# Side-chain substitutions in a minibinder for a Streptomyces DUF3263 protein

The target is a DUF3263 domain-containing protein from Streptomyces.

Target sequence: MTLPDPEAGSPPPPAGEPAAVPCEPSVLQTIGIRYVLAVAARNLAPSARDRVIREDLGISPTAYFQLLNALLDSVDSLKVDPVTVYRLRRIRDSRREAREGDTP

Starting minibinder: PEDIFEAFRGDRGRLRVAVAAAYIRVALESGDERYLETALRIAREVLRRSRDPRLREHLRRRIRELEEALRRVRRQ

Predicted complex (target, then binder):
């Protein structure tokens, strides 16, 4: 009946449930990487994509693509979302061979 | 899909801090002056708009790291 089950502090608490807002640097970084990859994976039309980048992410499209390009070649992004990274890499490689000129 | 978008529930402030954190990571890892300058500009803009004192404190620390890294790169 003791509410705090001494089962060794339990493994269930996904770290960070406590008092603090999610200010853990690695958690924020992971969320940021996932969001950047997710925007690229949606294949939005250029004007809609640029709007999402500016309004939701708060950065310029130029800065976004610099970040995306670096992330696609980084181990950090592979640890976070390897499926999306491999898909985006395949798209990038395909476009290097045959440019898709009419979509932005 | 939009699972990650729903995790934020439209909290743009936290999302922008998260994106800045990713940019800062990439910039610090590369050591590239242009990436460092861009990350610094982004971090400062996000700090200016942030209301959460704990996120602001976190951003100030990251900004100091970027400034230090930029100084080191410029001395070389």
């Amino acid at each position: 009946m003791t509410l705090p089950d001494p089962e060794a502090g339990s493994p269930p608490p996904p770290a960070g449930e406590p008092a603090a807002v999610p200010c853990e640097p690695s958690v924020l970084q992971t969320i940021g990487i996932r969001y950047v990859l997710a925007v690229a994976a949606r294949n939005l039309a250029p004007s809609a994509r640029d709007r999402v980048i500016r309004e939701d992410l708060g950065i310029s499209p130029t800065a976004y693509f610099q970040l995306l390009n670096a992330l696609l070649d980084s181990v950090d992004s592979l640890k976070v979302d390897p499926v999306t990274v491999y898909r985006l890499r395949r798209i990038r490689d395909s476009r290097r061979e045959a440019r898709e000129g009419d979509t932005p | 899909p939009e699972d990650i978008f729903e995790a934020f529930r439209g909290d743009r402030g936290r999302l922008r801090v998260a994106v800045a954190a990713a940019y800062i990571r990439v910039a610090l890892e590369s050591g590239d002056e242009r990436y460092l300058e861009t990350a610094l500009r982004i971090a400062r803009e996000v700090l200016r708009r942030s209301r959460d004192p704990r996120l602001r404190e976190h951003l100030r620390r990251r900004i100091r790291e970027l400034e230090e890294a930029l100084r080191r790169v410029r001395r070389q």

Every structure and outcome here is a computer prediction of the interface, not a laboratory measurement.

## Step 1: L15A and V19Y

The L15A/V19Y variant is predicted to lose much of its affinity. Both positions lie in the binder's second helix, where Leu15 rests on the target's Tyr35, Asp56 and Leu57, and Val19 also meets Leu57. Afterward the binder sits differently: Ala15 only grazes target Leu67, and Tyr19 lies against Leu28, Gln29, Gly32 and Ile33. Shrinking one side chain while enlarging its neighbor probably spoils the original fit. The starting sequence remains the working design.

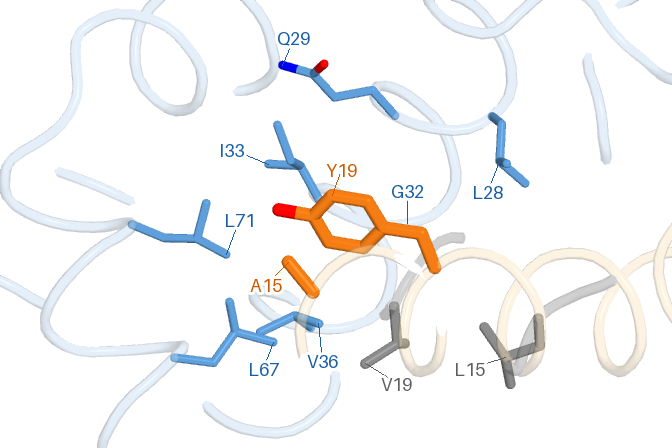
V19Y and L15A near target Leu28, Gln29, Gly32, Ile33 and Leu67, with old side chains gray, new ones orange and target residues blue. Each close-up shows one of several predicted models, with close polar atoms joined by dashes; the text goes by what most predictions agree on, which may be fewer bonds.

## Step 2: F5I and E45R

With F5I and E45R, predicted binding goes up. In the first helix, Phe5 lies against the target's Tyr35 and Arg42, whereas Ile5 fits against Arg34 and Tyr35 and adds a backbone hydrogen bond to Tyr35. In the third helix, Glu45 has no lasting contact, but the longer Arg45 can donate a hydrogen bond to the backbone of target Gly58. Either change could account for the gain, and both enter the working design.

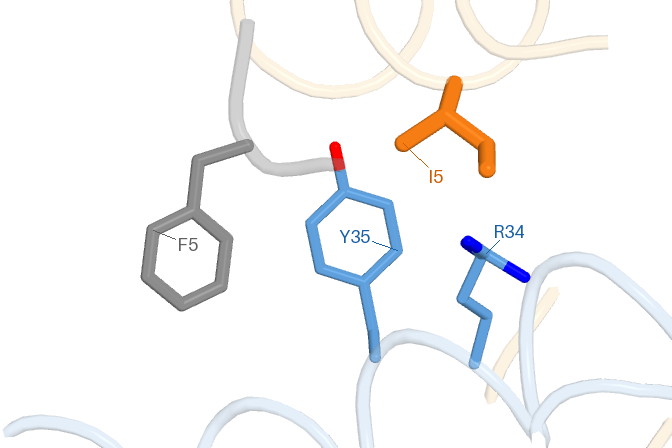
F5I beside target Arg34 and Tyr35, with the old binder laid onto the new pose.

## Step 3: R14A and H58Y

The R14A/H58Y variant outperforms the working design in modelled binding. Ala14, in the second helix, touches target Val21 just as arginine does. Tyr58, in the fourth, keeps histidine's partners, target Pro25 and Leu28, and its larger ring may cover them better. Elsewhere, binder Phe8 gains target Pro22, and binder Arg54 hydrogen-bonds to Val21's backbone, perhaps because a small residue at 14 leaves room. Both substitutions are carried forward.

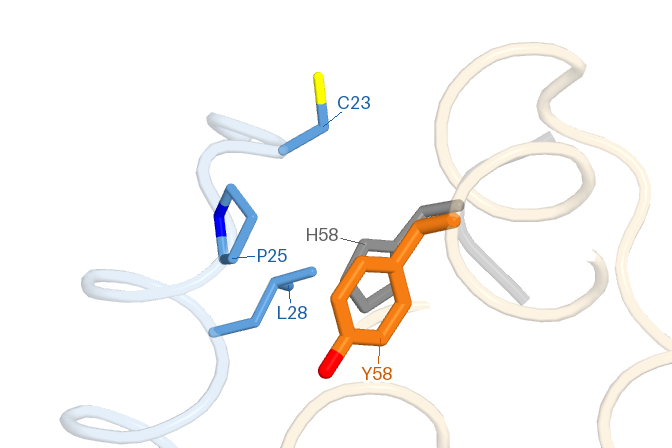
H58Y with target Cys23, Pro25 and Leu28.

## Step 4: A18H and Y58I

A18H with Y58I is expected to lower affinity sharply. His18, in the second helix, keeps alanine's contacts with target Leu28 and Ile31 and adds a hydrogen bond to Leu28's backbone. Ile58 trades target Pro25 for Cys23, while the first helix rearranges its contacts. Crowding at 18 or the missing ring at 58 may outweigh the new bond. The working design is unchanged.

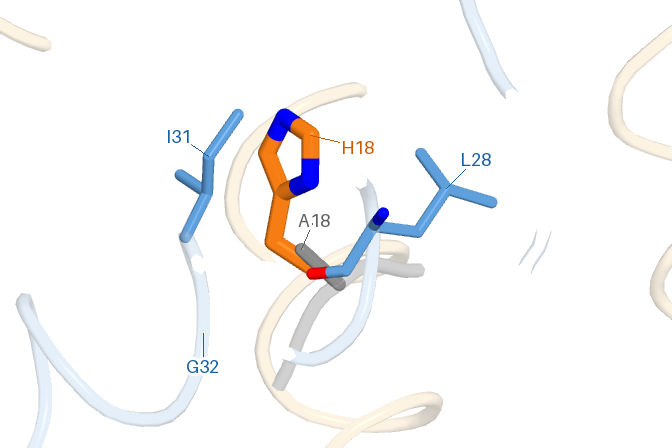
A18H beside target Leu28, Ile31 and Gly32.

## Step 5: V17L and R25E

V17L and R25E, both in the second helix, send predicted binding far down. Leu17 meets target Leu28 as valine does. Glu25 still touches target Gln29 but loses arginine's salt bridge to Asp76, and binder Asp52 ends up near the target's like-charged Glu17. The charge reversal plausibly hurts, though leucine may too. Neither is kept.

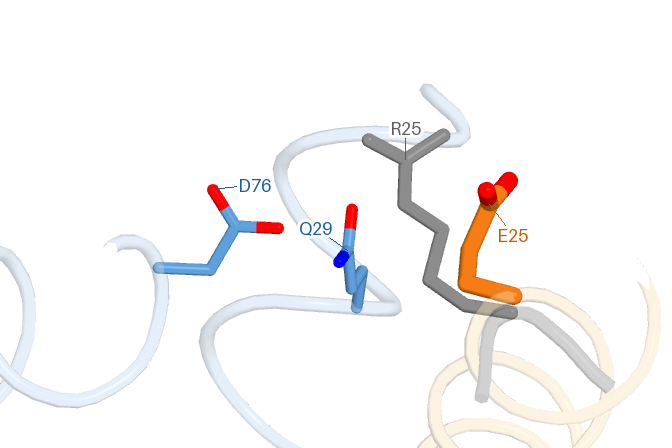
R25E with target Gln29 and Asp76.

## Step 6: A7L and R9L

In modelled binding, the A7L/R9L variant falls short of the working design. Of these first-helix residues, Ala7 touches target Val21, a contact Leu7 fails to hold, and position 9 only brushes target Tyr35 either way. Binder Phe8 also loses target Leu28. Extra hydrophobic bulk seems of little use without a surface to cover, and the pair is dropped.

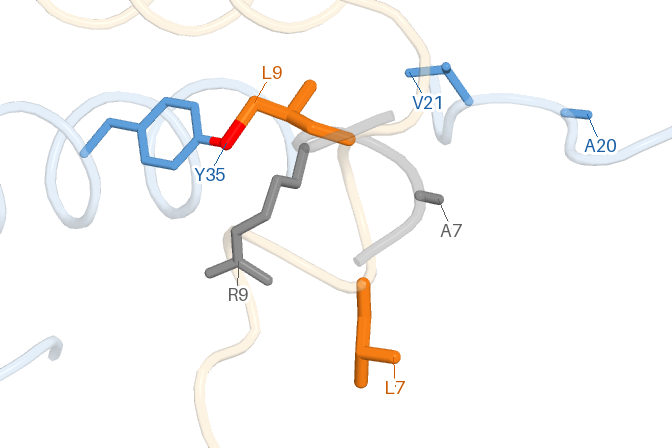
R9L and A7L near target Ala20, Val21 and Tyr35.

## Step 7: F8A and A21P

The F8A/A21P variant is predicted to suffer a large affinity loss. Binder Phe8 spans the target's Val21, Pro22, Leu28 and Ile31, while Ala8 scarcely reaches two of them. Proline at binder position 21 keeps target Gln29 but gives up Leu28, and the binder shifts. A hollowed hydrophobic contact and a proline straining the second helix are both likely causes. Neither is adopted.

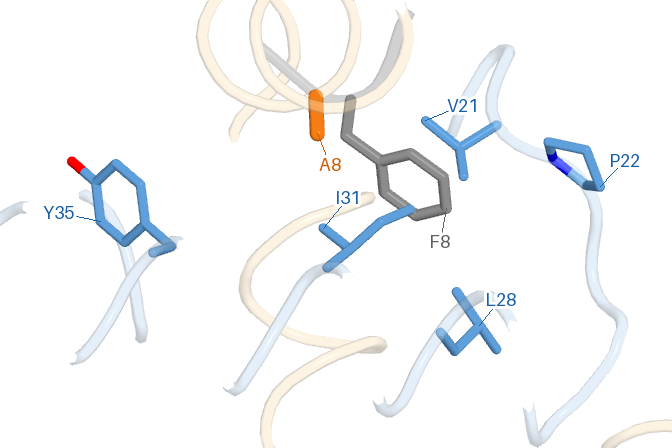
F8A with target Val21, Pro22, Leu28, Ile31 and Tyr35.

## Step 8: R45L and R54I

With R45L and R54I, computed binding drops steeply. The two binder arginines hydrogen-bond to the backbone of target Gly58 and Val21, respectively, which hydrocarbon side chains cannot do. Leu45 loses touch with the target, and Ile54 retains only the contact with Cys23. These loop anchors probably matter, although their separate contributions are unknown. Both arginines stay.

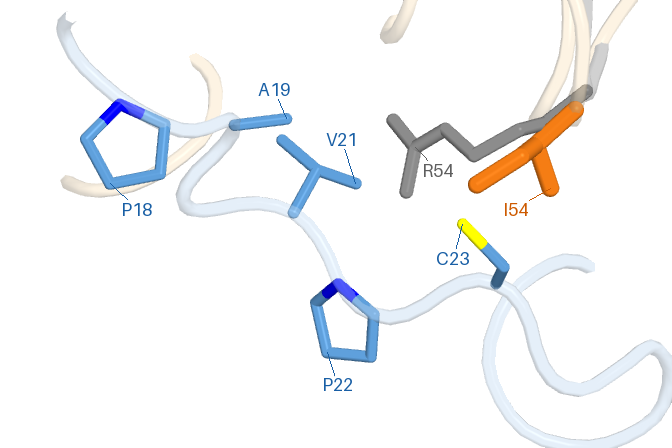
R54I beside target Pro18, Ala19, Val21, Pro22 and Cys23.

## Step 9: F8Q and L15F

The F8Q/L15F variant's predicted binding lies far below the working design's. Polar Gln8 holds none of phenylalanine's contacts, while Phe15 meets target Tyr35 just as leucine does. Binder Ile4 also loses target Pro22 and Ile31. Together with step 7, this suggests that position 8 needs a large hydrophobic group. The variant is set aside.

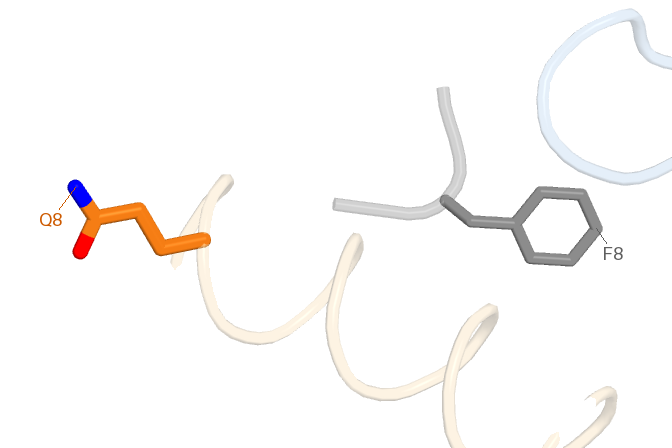
F8Q, with the old binder laid onto the new pose and no target residue close enough to draw.

## Step 10: I5L and A18S

I5L with A18S is expected to reduce affinity. Leu5 keeps none of isoleucine's contacts with target Arg34 and Tyr35, and Ser18 retains target Ile31 but loses Leu28. Branching pattern may matter at 5, and a hydroxyl may suit the nonpolar surface facing 18 poorly. The working design stands.

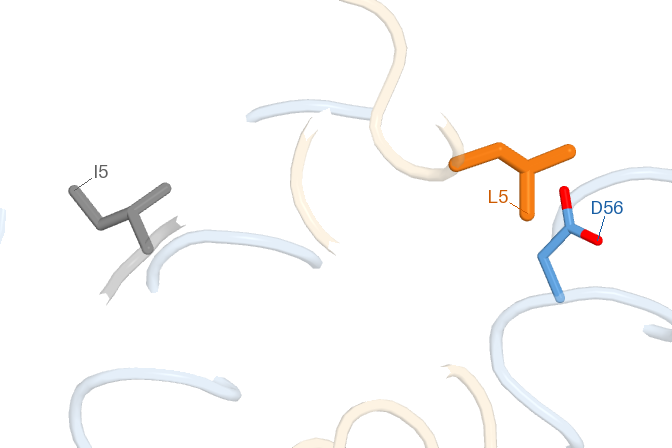
I5L with target Asp56, the old binder laid onto the new pose.

## Step 11: R9A and R25H

R9A and R25H leave predicted binding about level. Where Arg9 skims target Tyr35, Ala9 makes a backbone hydrogen bond to it. His25 keeps target Gln29 and replaces the Asp76 salt bridge with close contact and a hydrogen bond, which may compensate. With no clear gain, the working design keeps both arginines.

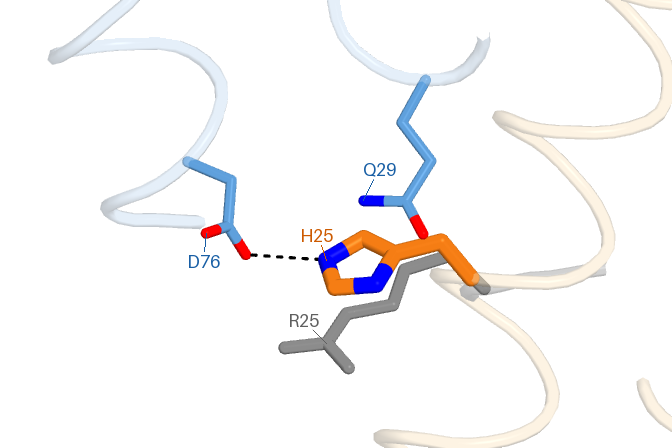
R25H with target Gln29 and Asp76.

## Step 12: I5F and R25Q

The I5F/R25Q variant underperforms the working design in modelled binding. Phe5 loses target Arg34 and has only a glancing contact with Tyr35. Gln25 hydrogen-bonds to target Gln29 but no longer engages Asp76. Restoring phenylalanine may undo part of step 2's gain, but the lost salt bridge could also be responsible. Both are discarded.

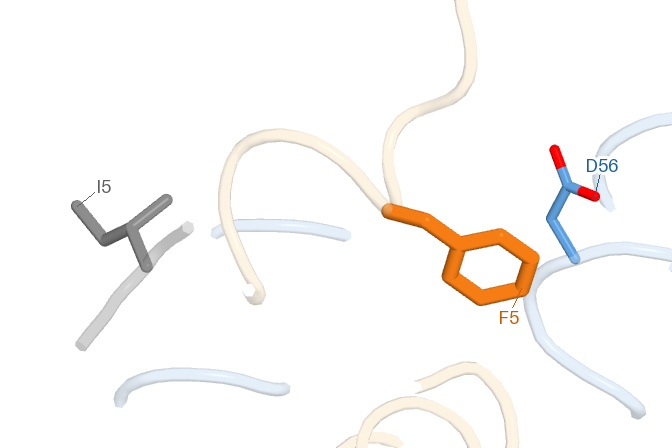
I5F with target Asp56, the old binder laid onto the new pose.

## Step 13: A7S and D11P

The A7S/D11P variant is predicted to lose affinity. Binder Ala7 rests on target Val21, and Asp11, in the following loop, just reaches it; neither replacement holds that contact. Binder Ile4 and Ile5 lose contacts too, so a stiffer loop or a more polar position 7 may displace the first helix. Neither is retained.

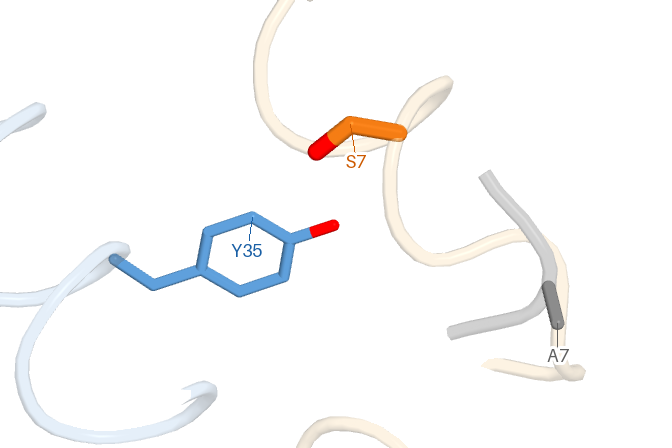
A7S with target Tyr35, the old binder laid onto the new pose.

## Step 14: I5H and A21G

With I5H and A21G, expected binding falls a long way. His5 touches target Tyr35 but loses Arg34 and the backbone hydrogen bond. Gly21 lacks the methyl group that alanine sets against target Leu28 and Gln29, and its flexibility may also weaken the helix. The working design stays as it is.

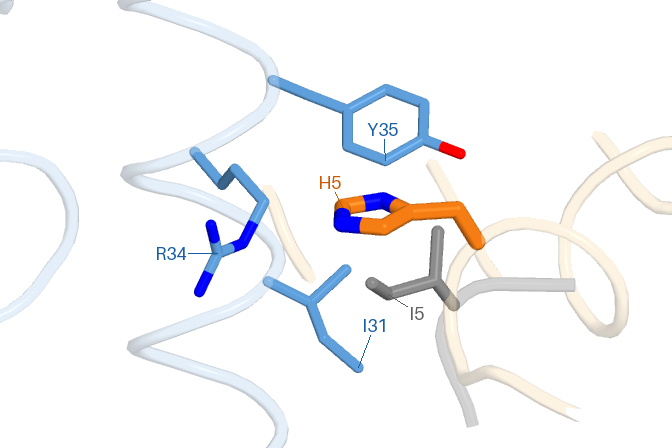
I5H beside target Ile31, Arg34 and Tyr35.

## Step 15: V17L and E29H

The V17L/E29H variant trails the working design badly in computed binding. His29, in the second helix, removes a negative charge near target Asp76 but makes no lasting contact. Leu17 still meets target Leu28, while binder Ala18 loses it. The direct contacts explain little, but V17L also features in step 5's large loss, which casts suspicion on leucine. Neither is carried forward.

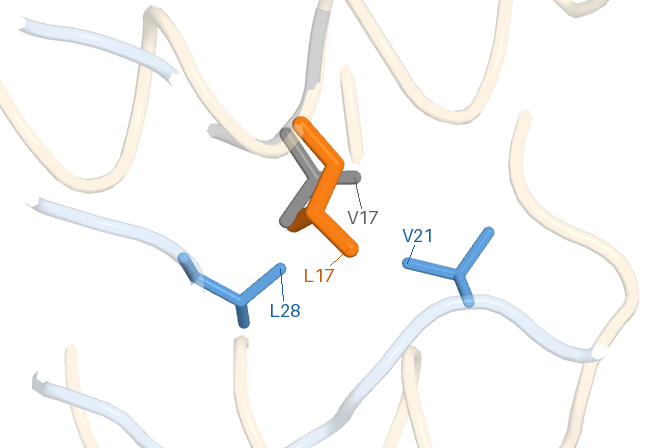
V17L with target Val21 and Leu28.

## Step 16: A18F and R25N

A18F with R25N is predicted to weaken binding. Phe18 adds target Val21 and Pro22 to alanine's contacts, but binder Phe8 and Val17 both lose target Leu28, suggesting that the ring crowds its neighbors. Asn25 keeps target Gln29 and exchanges the Asp76 salt bridge for a hydrogen bond. This pair is also left out.

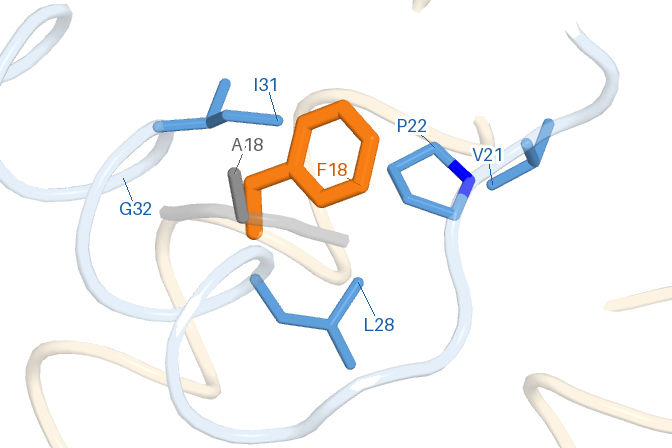
A18F among target Val21, Pro22, Leu28, Ile31 and Gly32.

## The final design

The best design overall carries F5I, R14A, E45R and H58Y. It is predicted to bind far better than the starting sequence, with a confidently modelled interface.

Final minibinder: PEDIIEAFRGDRGALRVAVAAAYIRVALESGDERYLETALRIARRVLRRSRDPRLREYLRRRIRELEEALRRVRRQ

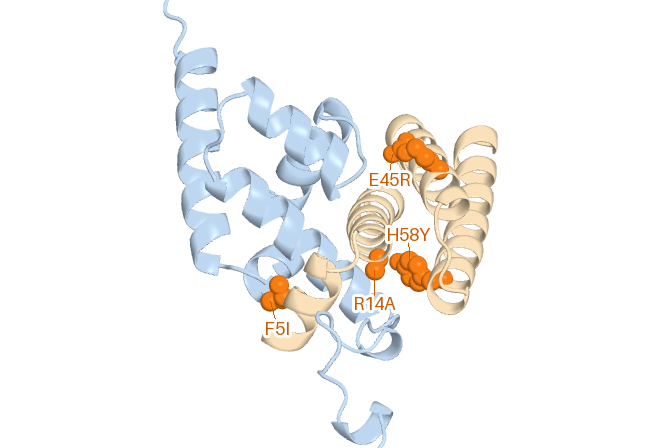
The final complex, with the target pale blue, the binder pale orange and side chains that differ from the start as orange spheres.

## What this target wants

The predictions favor close hydrophobic coverage of the target's Val21, Pro22, Pro25, Leu28 and Ile31. The binder supplies it with aromatics at 8 and 58, valine at 17 and small alanines at 7, 14, 18 and 21. Ile5 and Leu15 cover target Tyr35, and Val19 meets Leu57. Binder Ala22, Tyr23 and Val26 extend the interface over target Leu67, though they go untested.

Around this core, the models favor arginines at binder positions 45 and 54 that reach the backbone of target loops, and arginine or possibly histidine at 25 facing target Asp76.

Since substitutions come in pairs, individual effects remain inferences. Still, the predictions argue against small or polar residues at 8, bulk at 18 or 19, leucine at 17, proline or glycine at 21, a negative charge at 25, and hydrophobic replacements for the anchoring arginines.